Side-chain changes in a nanobody against a putative anti-sigma-factor antagonist

The target is a putative anti-sigma-factor antagonist from Alphaproteobacteria, and the binder is a 124-residue nanobody. All structures and binding outcomes here are computational estimates, and none has been measured.

Target sequence: MSITLSVQSAGNVATVVVRGALTSDTQTAFKQQVEPVLSNPSVSKIKLDFSGLQSIEAASSGMLMFLSATAKSKNKSLGVSNANQQVLAVMHKANLGKVLEIA

Starting nanobody: QVKLEESGGGLVQAGGSLRLSCAASERLDGDPMMAWFRQAPGAEREFVAVIIGEGGNTYYADSVKGRFTISRDNAKVTVYLQMNNLKREDTAVYFCAVFLKDEDDPPSQKKVYWGQGTQVTVSS

The two are predicted to dock like this:
Amino acid sequence: MSITLSVQSAGNVATVVVRGALTSDTQTAFKQQVEPVLSNPSVSKIKLDFSGLQSIEAASSGMLMFLSATAKSKNKSLGVSNANQQVLAVMHKANLGKVLEIA
Amino acid sequence: QVKLEESGGGLVQAGGSLRLSCAASERLDGDPMMAWFRQAPGAEREFVAVIIGEGGNTYYADSVKGRFTISRDNAKVTVYLQMNNLKREDTAVYFCAVFLKDEDDPPSQKKVYWGQGTQVTVSS
Repeated sequence: MSITLSVQSAGNVATVVVRGALTSDTQTAFKQQVEPVLSNPSVSKIKLDFSGLQSIEAASSGMLMFLSATAKSKNKSLGVSNANQQVLAVMHKANLGKVLEIA
Repeated sequence: QVKLEESGGGLVQAGGSLRLSCAASERLDGDPMMAWFRQAPGAEREFVAVIIGEGGNTYYADSVKGRFTISRDNAKVTVYLQMNNLKREDTAVYFCAVFLKDEDDPPSQKKVYWGQGTQVTVSS
């Protein structure tokens, strides 16, 4: 079980294409791969493209809370697009729509 | 503007406990995301814990998981951080933050409100 991120930059916008599954086993790898984007001073807007994200464990939805808080602490916006129905259901149950733009 | 005031910091022996409080100057409707960050001398500010909603949806940094508990007052004016089994590496200035979503155009990150910080010092 794995997770990989591909980062595409255009000006101040970084689009992060996420493939795989977000679980207790993959969340460390996810965090390590997103850190350069969060720390990049040229990036002010982060778009998480979940089109390749097959699933998310409910226990790992807190990783998205962490990402939202961390991005906001660095004055960056964070949004999510293209999530499948299972991922959307987990995100909505965790109230993530209050802190993320979900498209 | 919302003002945040932290309290509860101080000097404590390793293994001890402290409870931090962060009081908002006004009621925070809409169940905003609320968090604690900390900054050790010479380091960047780092994430500690976050809470969203009244149901206690929480997430913790690995370094504090199992020892720290974030919670909030149902009156929506105070967030707490219970810190147990404190270690010397927990020494830092602790900041609370409140994150508000702008519902108009793309979310404004200027809606983050920070407290002034409270010092926690853990001695042997």

Residues are numbered sequentially along each chain, without an antibody numbering scheme. The starting design lies along the target helix that carries G62, M65, F66, A69, K72 and S73. The nanobody's CDR2 covers one end with V50, I52 and Y59, while M33 of CDR1 and F99 of CDR3 meet the turns around target A69 and K72. Framework residues F37, F47 and W114 also rest on this helix. At a neighbouring patch, binder D31 forms a salt bridge with target K98, and binder N57 and K101 hydrogen-bond to the target backbone at A94 and G97.

Each mutant is compared with the parent sequence, meaning the best design so far. All replacements are in the nanobody.

1. Y59R/P106I makes the modelled interaction much weaker, and the mutant has no reliable placement on the target. In the parent, Y59 lies against target G62, M63 and F66, while P106 has no lasting contact. A flexible, charged arginine is probably a poor substitute for a ring on that nonpolar surface, though the proline replacement may also matter.

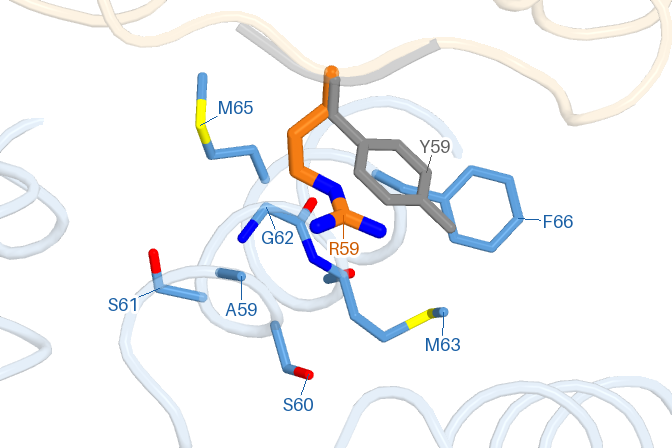
Y59R, with the mutant laid onto the parent's pose near target G62, M63 and F66, showing the old side chain in gray, the new one in orange and target residues in blue. Each close-up shows one of several predicted models, with close polar atoms joined by dashes; a bond that most other predictions lack is treated as absent in the text.

2. With D31Y/Y59S, the modelled interaction gets weaker. Y31 gives up the salt bridge to target K98 and finds no other partner. S59 hydrogen-bonds to the backbone of target G62 but no longer reaches M63 or F66. The nanobody shifts, and new contacts from its P107 apparently do not make up the difference.

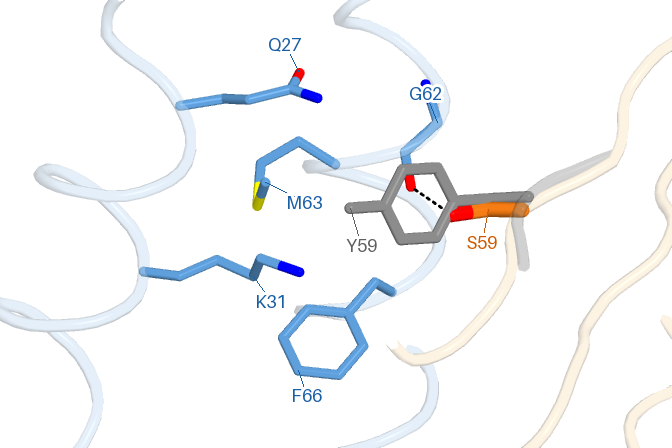
Y59S near target G62, M63 and F66.

3. D31V/I52L/Y59F weakens the predicted interaction greatly, leaving no dependable pose. Valine cannot pair with target K98, leucine reshapes the side chain that meets target M65, N95 and V99, and phenylalanine keeps the ring at 59 without its hydroxyl. Two of these look conservative, but the loss cannot be divided among the three.

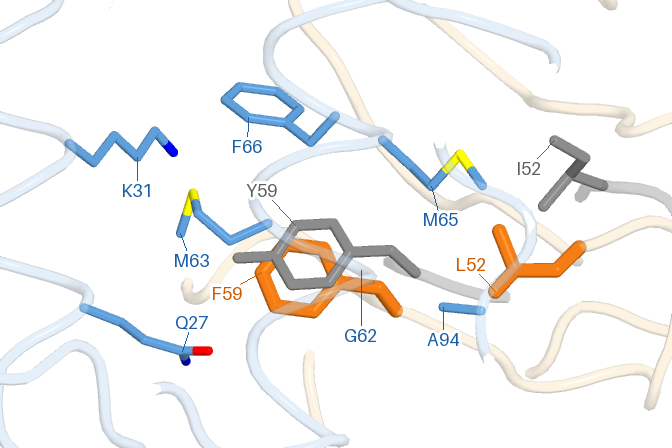
Y59F and I52L near target G62, M63, M65 and F66.

4. For N57R/F99D, the modelled interaction is far weaker and the pose uncertain. The parent's N57 bonds to the backbone of target A94, and its F99 rests on target A69 and K72. Aspartate might seem a good partner for that lysine, but it probably cannot replace a ring covering the alanine and the lysine's hydrocarbon stem.

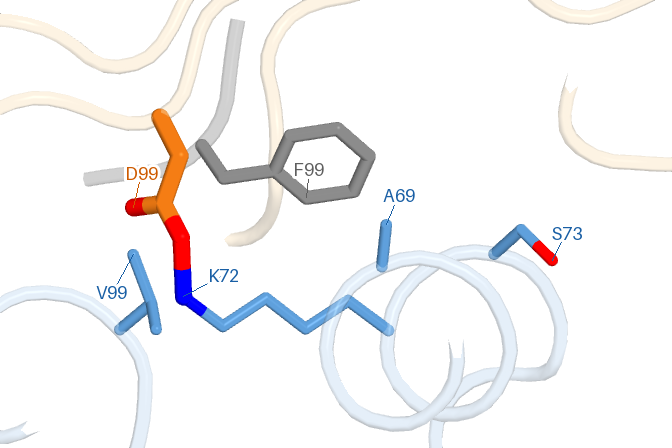
F99D near target A69, K72, S73 and V99.

5. G30E/M33D also gives a much weaker modelled interaction, with no trustworthy pose. G30 has no stable contact in the parent, whereas M33 sits centrally among target S68, A69, K72 and V99. Burying a short, charged side chain there is the likelier problem, although losing glycine could also strain CDR1.

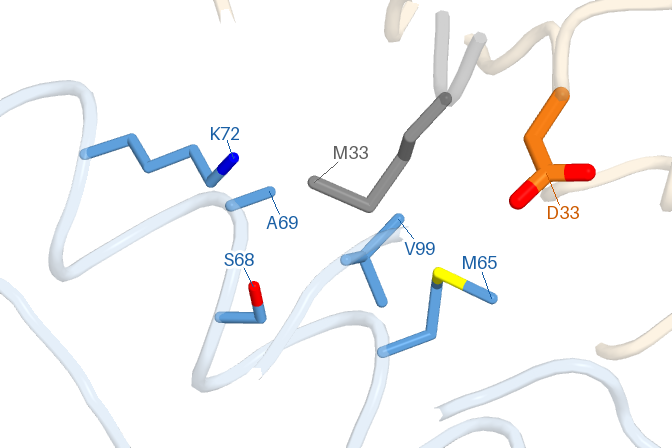
M33D near target M65, S68, A69, K72 and V99.

6. The modelled interaction drops sharply with V50L/T58A. L50 still touches target M65, and A58 loses only threonine's faint contact with it. However, the nanobody moves, and its Y59 comes away from target M63 and F66. The extra bulk at 50 may prevent the close fit that its neighbours need.

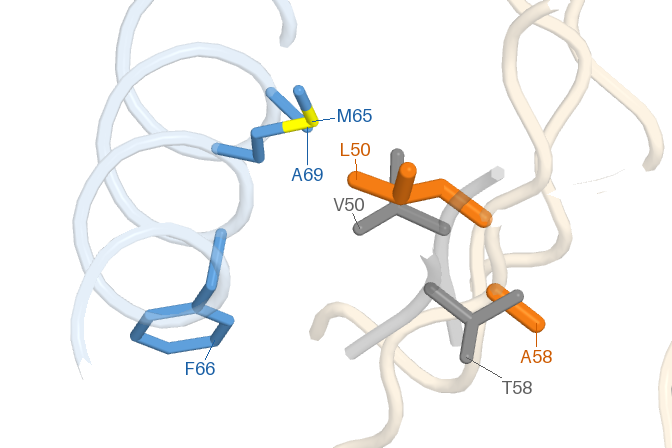
V50L and T58A near target M65, F66 and A69.

7. D29S/P107G makes the modelled interaction weaker. Neither position holds a steady contact before or after, although binder K101 loses its hydrogen bond to target G97. The contacts explain little here. Glycine in place of proline may simply loosen CDR3.

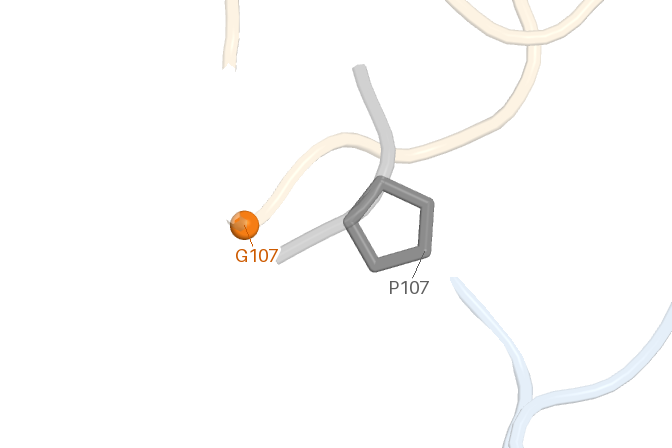
P107G, with the parent laid onto the mutant's pose and no target residue close enough to draw.

8. I51V/T58S/P107K leaves the modelled interaction essentially unchanged. Position 51 still only grazes target M65, S58 loses a similarly faint contact, and 107 stays free. Binder D31 loses its salt bridge to target K98, and binder I52 leaves target V99, at no evident net cost. That hints that the salt bridge is dispensable.

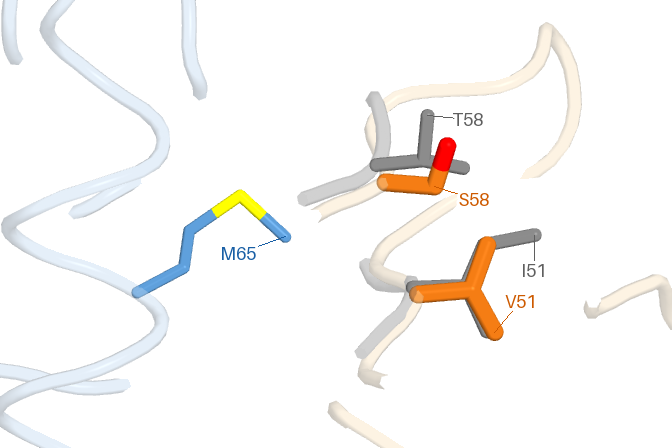
I51V and T58S near target M65.

9. With L100S/K110L, the modelled interaction gets stronger. Binder position 100 has no steady contact either way. K110 had none either, but L110 nestles against target K72 and V99 and makes a backbone hydrogen bond to K72. Binder P107 also reaches target K98 and L100, while binder K101 loses its bond to G97. Replacing a positive charge with a nonpolar side chain plausibly suits this lysine-flanked patch, though S100 could help by reshaping the loop. Both replacements enter the parent sequence.

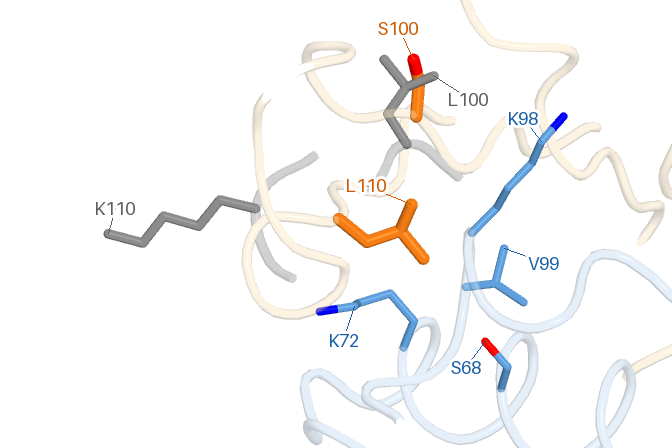
K110L and L100S near target K72, K98 and V99, with the parent laid onto the mutant's pose.

10. D31Q/L110F weakens the modelled interaction. Q31 only brushes target K98, where aspartate formed a salt bridge. F110 stays against target K72 but loses the backbone hydrogen bond and the contact with V99, suggesting that a rigid ring fits less well than leucine. Elsewhere, new hydrogen bonds appear, but the parent's salt bridge from binder E44 to target K74 breaks.

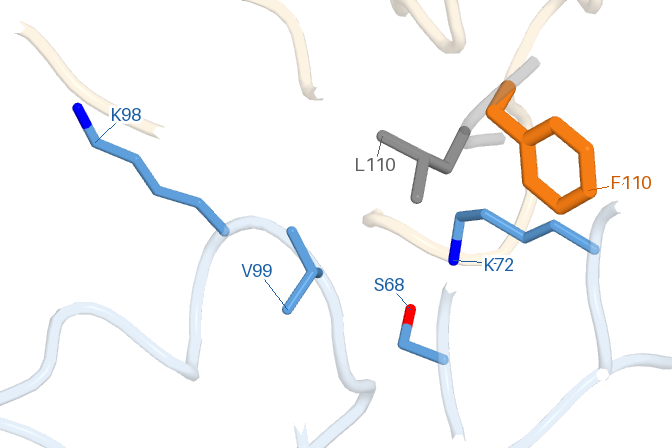
L110F near target S68, K72, K98 and V99.

11. G30S/F99L yields a far weaker modelled interaction. S30 loses the backbone hydrogen bond to target K98 that G30 makes in the current parent, although binder D29 and D31 form new bonds to that lysine. Binder L99 touches target V99 instead of A69 and K72. Together with mutant 4, this suggests that the position needs phenylalanine's broad face, and that being nonpolar is not enough.

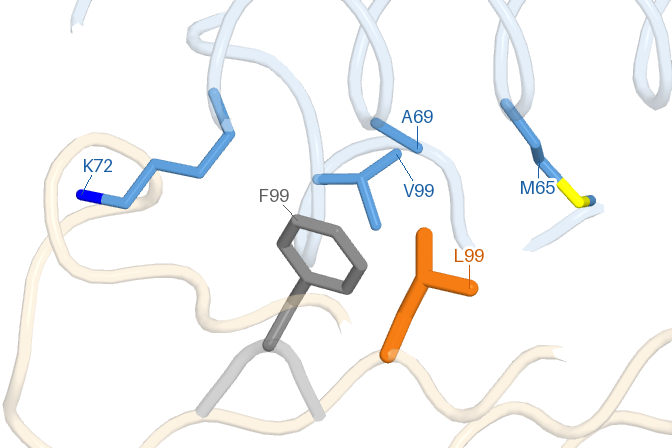
F99L near target M65, A69, K72 and V99.

12. Under M33F/V50M, the modelled interaction weakens greatly. F33 keeps target M65 and V99 but trades S68 and A69 for N95 and K98, while M50 stays on M65. The pose shifts, taking binder F37 off target A69 and S73 and separating binder E44 from target K74. Two larger side chains at the centre seem to push the framework out of position.

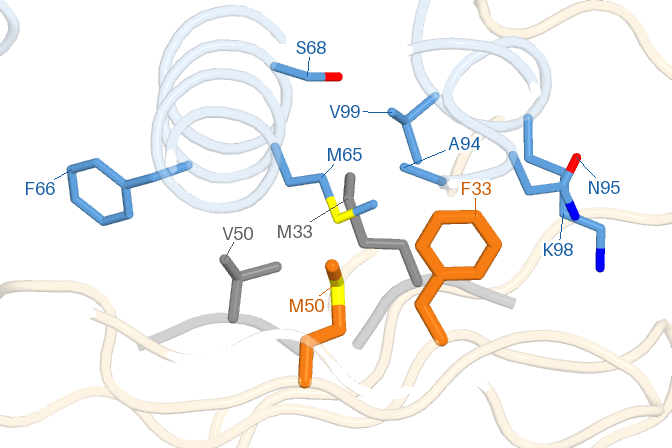
M33F and V50M near target M65, S68, N95, K98 and V99.

13. V50L/K101Y/L110E makes the modelled interaction much weaker. L50 now touches target F66 as well as M65, but Y101 loses lysine's contact with target K98. E110 forms a salt bridge with target K72 while giving up V99 and the backbone hydrogen bond. The new charge pair does not rescue this combination, which again enlarges position 50.

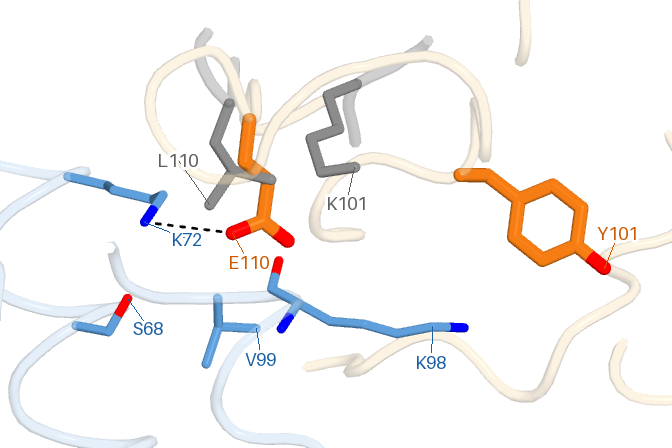
L110E and K101Y near target K72, K98 and V99.

14. A large fall in the modelled interaction follows N57R/Y59W. R57 leaves target M65, which N57 touches in this parent, and hydrogen-bonds to the backbone of target K93. W59 abandons target G62, M63 and F66 for A58, K93 and A94. The whole nanobody shifts, and its M33 and F37 lose target A69. The larger side chains appear to find new partners at the expense of the central fit.

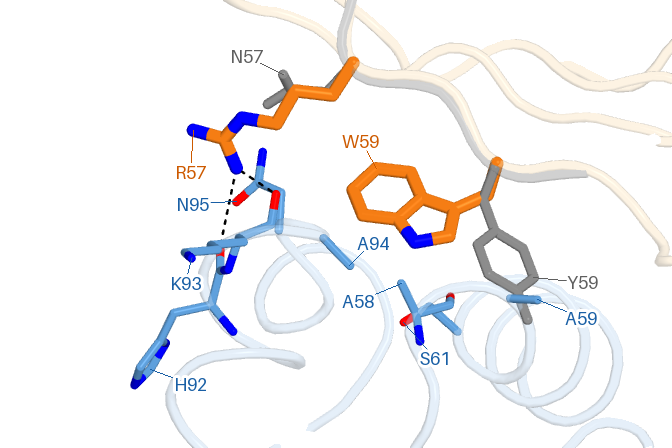
Y59W and N57R near target A58, K93 and A94, with the parent laid onto the mutant's pose.

15. With I52Y/P107D/L110M, the modelled interaction is far weaker. Y52 hydrogen-bonds to target S61 and the G62 backbone and keeps M65, but leaves N95 and V99. The pose changes, pulling binder V50 and N57 off target M65. D107 loses proline's contacts with target K98, L100 and E101, whereas M110 preserves leucine's contacts. The tyrosine, probably too bulky for its site, is the leading suspect.

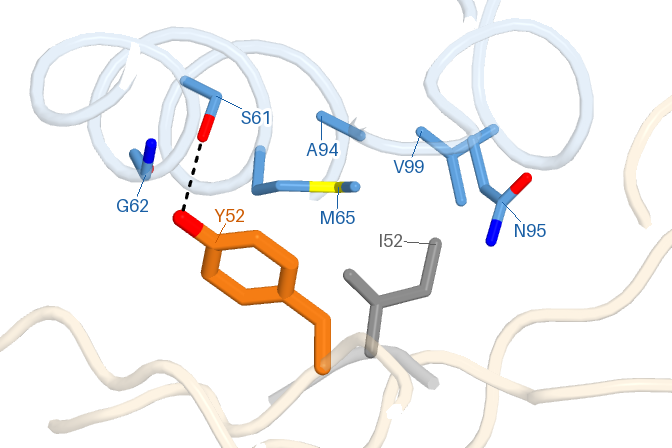
I52Y near target S61, G62, M65, N95 and V99.

16. Y59L/L110E weakens the modelled interaction severely, and no credible pose emerges. Leucine lacks the flat ring that lies over target G62, M63 and F66, and glutamate puts a charge where L110 meets target V99. Both flanks of the interface change at once, so either could be responsible.

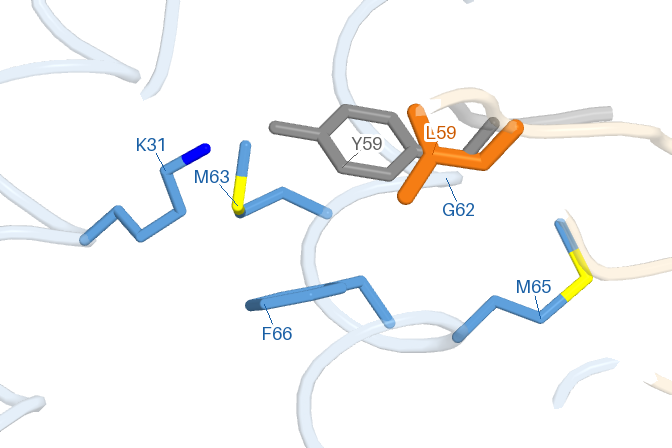
Y59L near target G62, M63, M65 and F66.

17. D31E/I52M makes the modelled interaction stronger. E31 loses the salt bridge to target K98 and has no lasting contact. M52 meets the same target M65, N95 and V99 as isoleucine, and binder P107 gains target V99. Flexible methionine may fill this site more comfortably, but the contacts alone do not explain the gain. This mutant becomes the parent sequence.

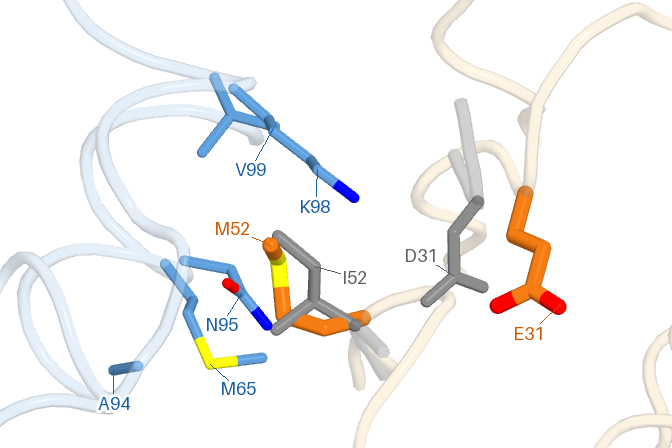
I52M and D31E near target M65, N95, K98 and V99.

18. The modelled interaction gets stronger with E31D/G55E/P106S. The restored D31 only skims target N95, without recovering its salt bridge. E55 lightly touches target K93, and S106 loses proline's faint contact with target E101. The clearer changes are indirect: binder M33 gains target M65 and S68, and binder K101 regains its bond to G97, while binder P107 leaves target K98, V99 and L100. The loops may settle more favorably, though no single replacement can take the credit. All three are kept.

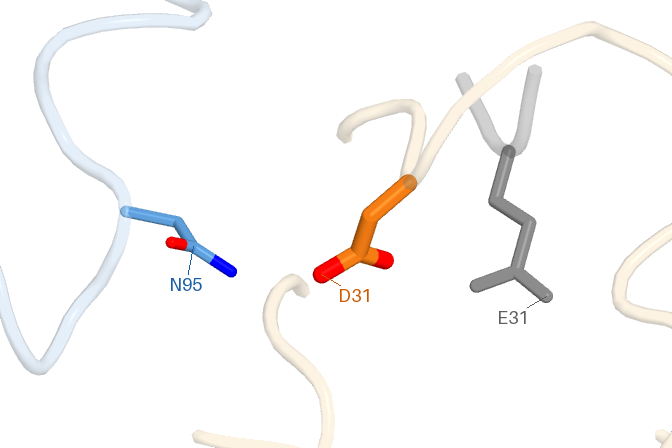
E31D near target N95.

Mutant 18 is the best design overall, with a confidently predicted interface and a much stronger modelled interaction than the start. It carries I52M, G55E, L100S, P106S and K110L, with position 31 back at aspartate.

Final nanobody: QVKLEESGGGLVQAGGSLRLSCAASERLDGDPMMAWFRQAPGAEREFVAVIMGEEGNTYYADSVKGRFTISRDNAKVTVYLQMNNLKREDTAVYFCAVFSKDEDDSPSQLKVYWGQGTQVTVSS

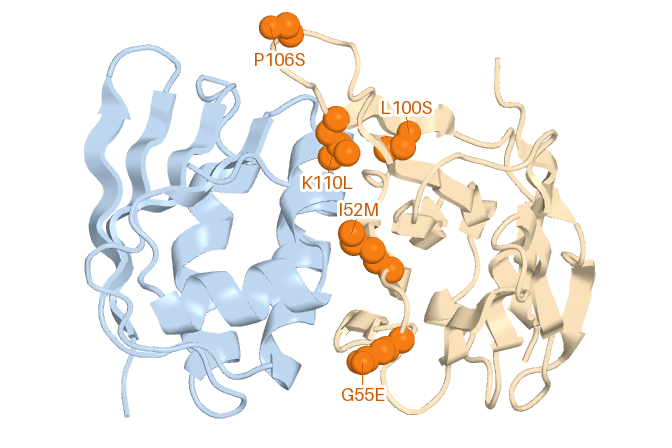
The final complex, with the target in pale blue, the nanobody in pale orange and side chains that differ from the start as orange spheres.

The predictions favor close, mostly nonpolar coverage of the target helix from G62 to S73, together with nearby V99. Since every mutant combines replacements, the preferences at single positions are inferences. On the binder, they point to tyrosine at 59 over target G62, M63 and F66, a compact valine at 50 against M65, and flexible methionines at 33 and 52 around M65 and V99. Phenylalanine at binder 99 suits target A69 and K72, and leucine at 110 spans K72 and V99. Framework residues F37, F47 and W114 complete the cover, with polar support at the rim from binder E44 to target K74 and from binder K101 to the backbone of target G97 and L100.

The predictions disfavor extra bulk at binder 33 and 50, a large ring at 52, replacing Y59 or F99, and acidic side chains at 33, 99 or 110. The target's lysines invite salt bridges, but the one to K98 is absent from the best design, and new polar bonds do not appear to repay a disturbed nonpolar core.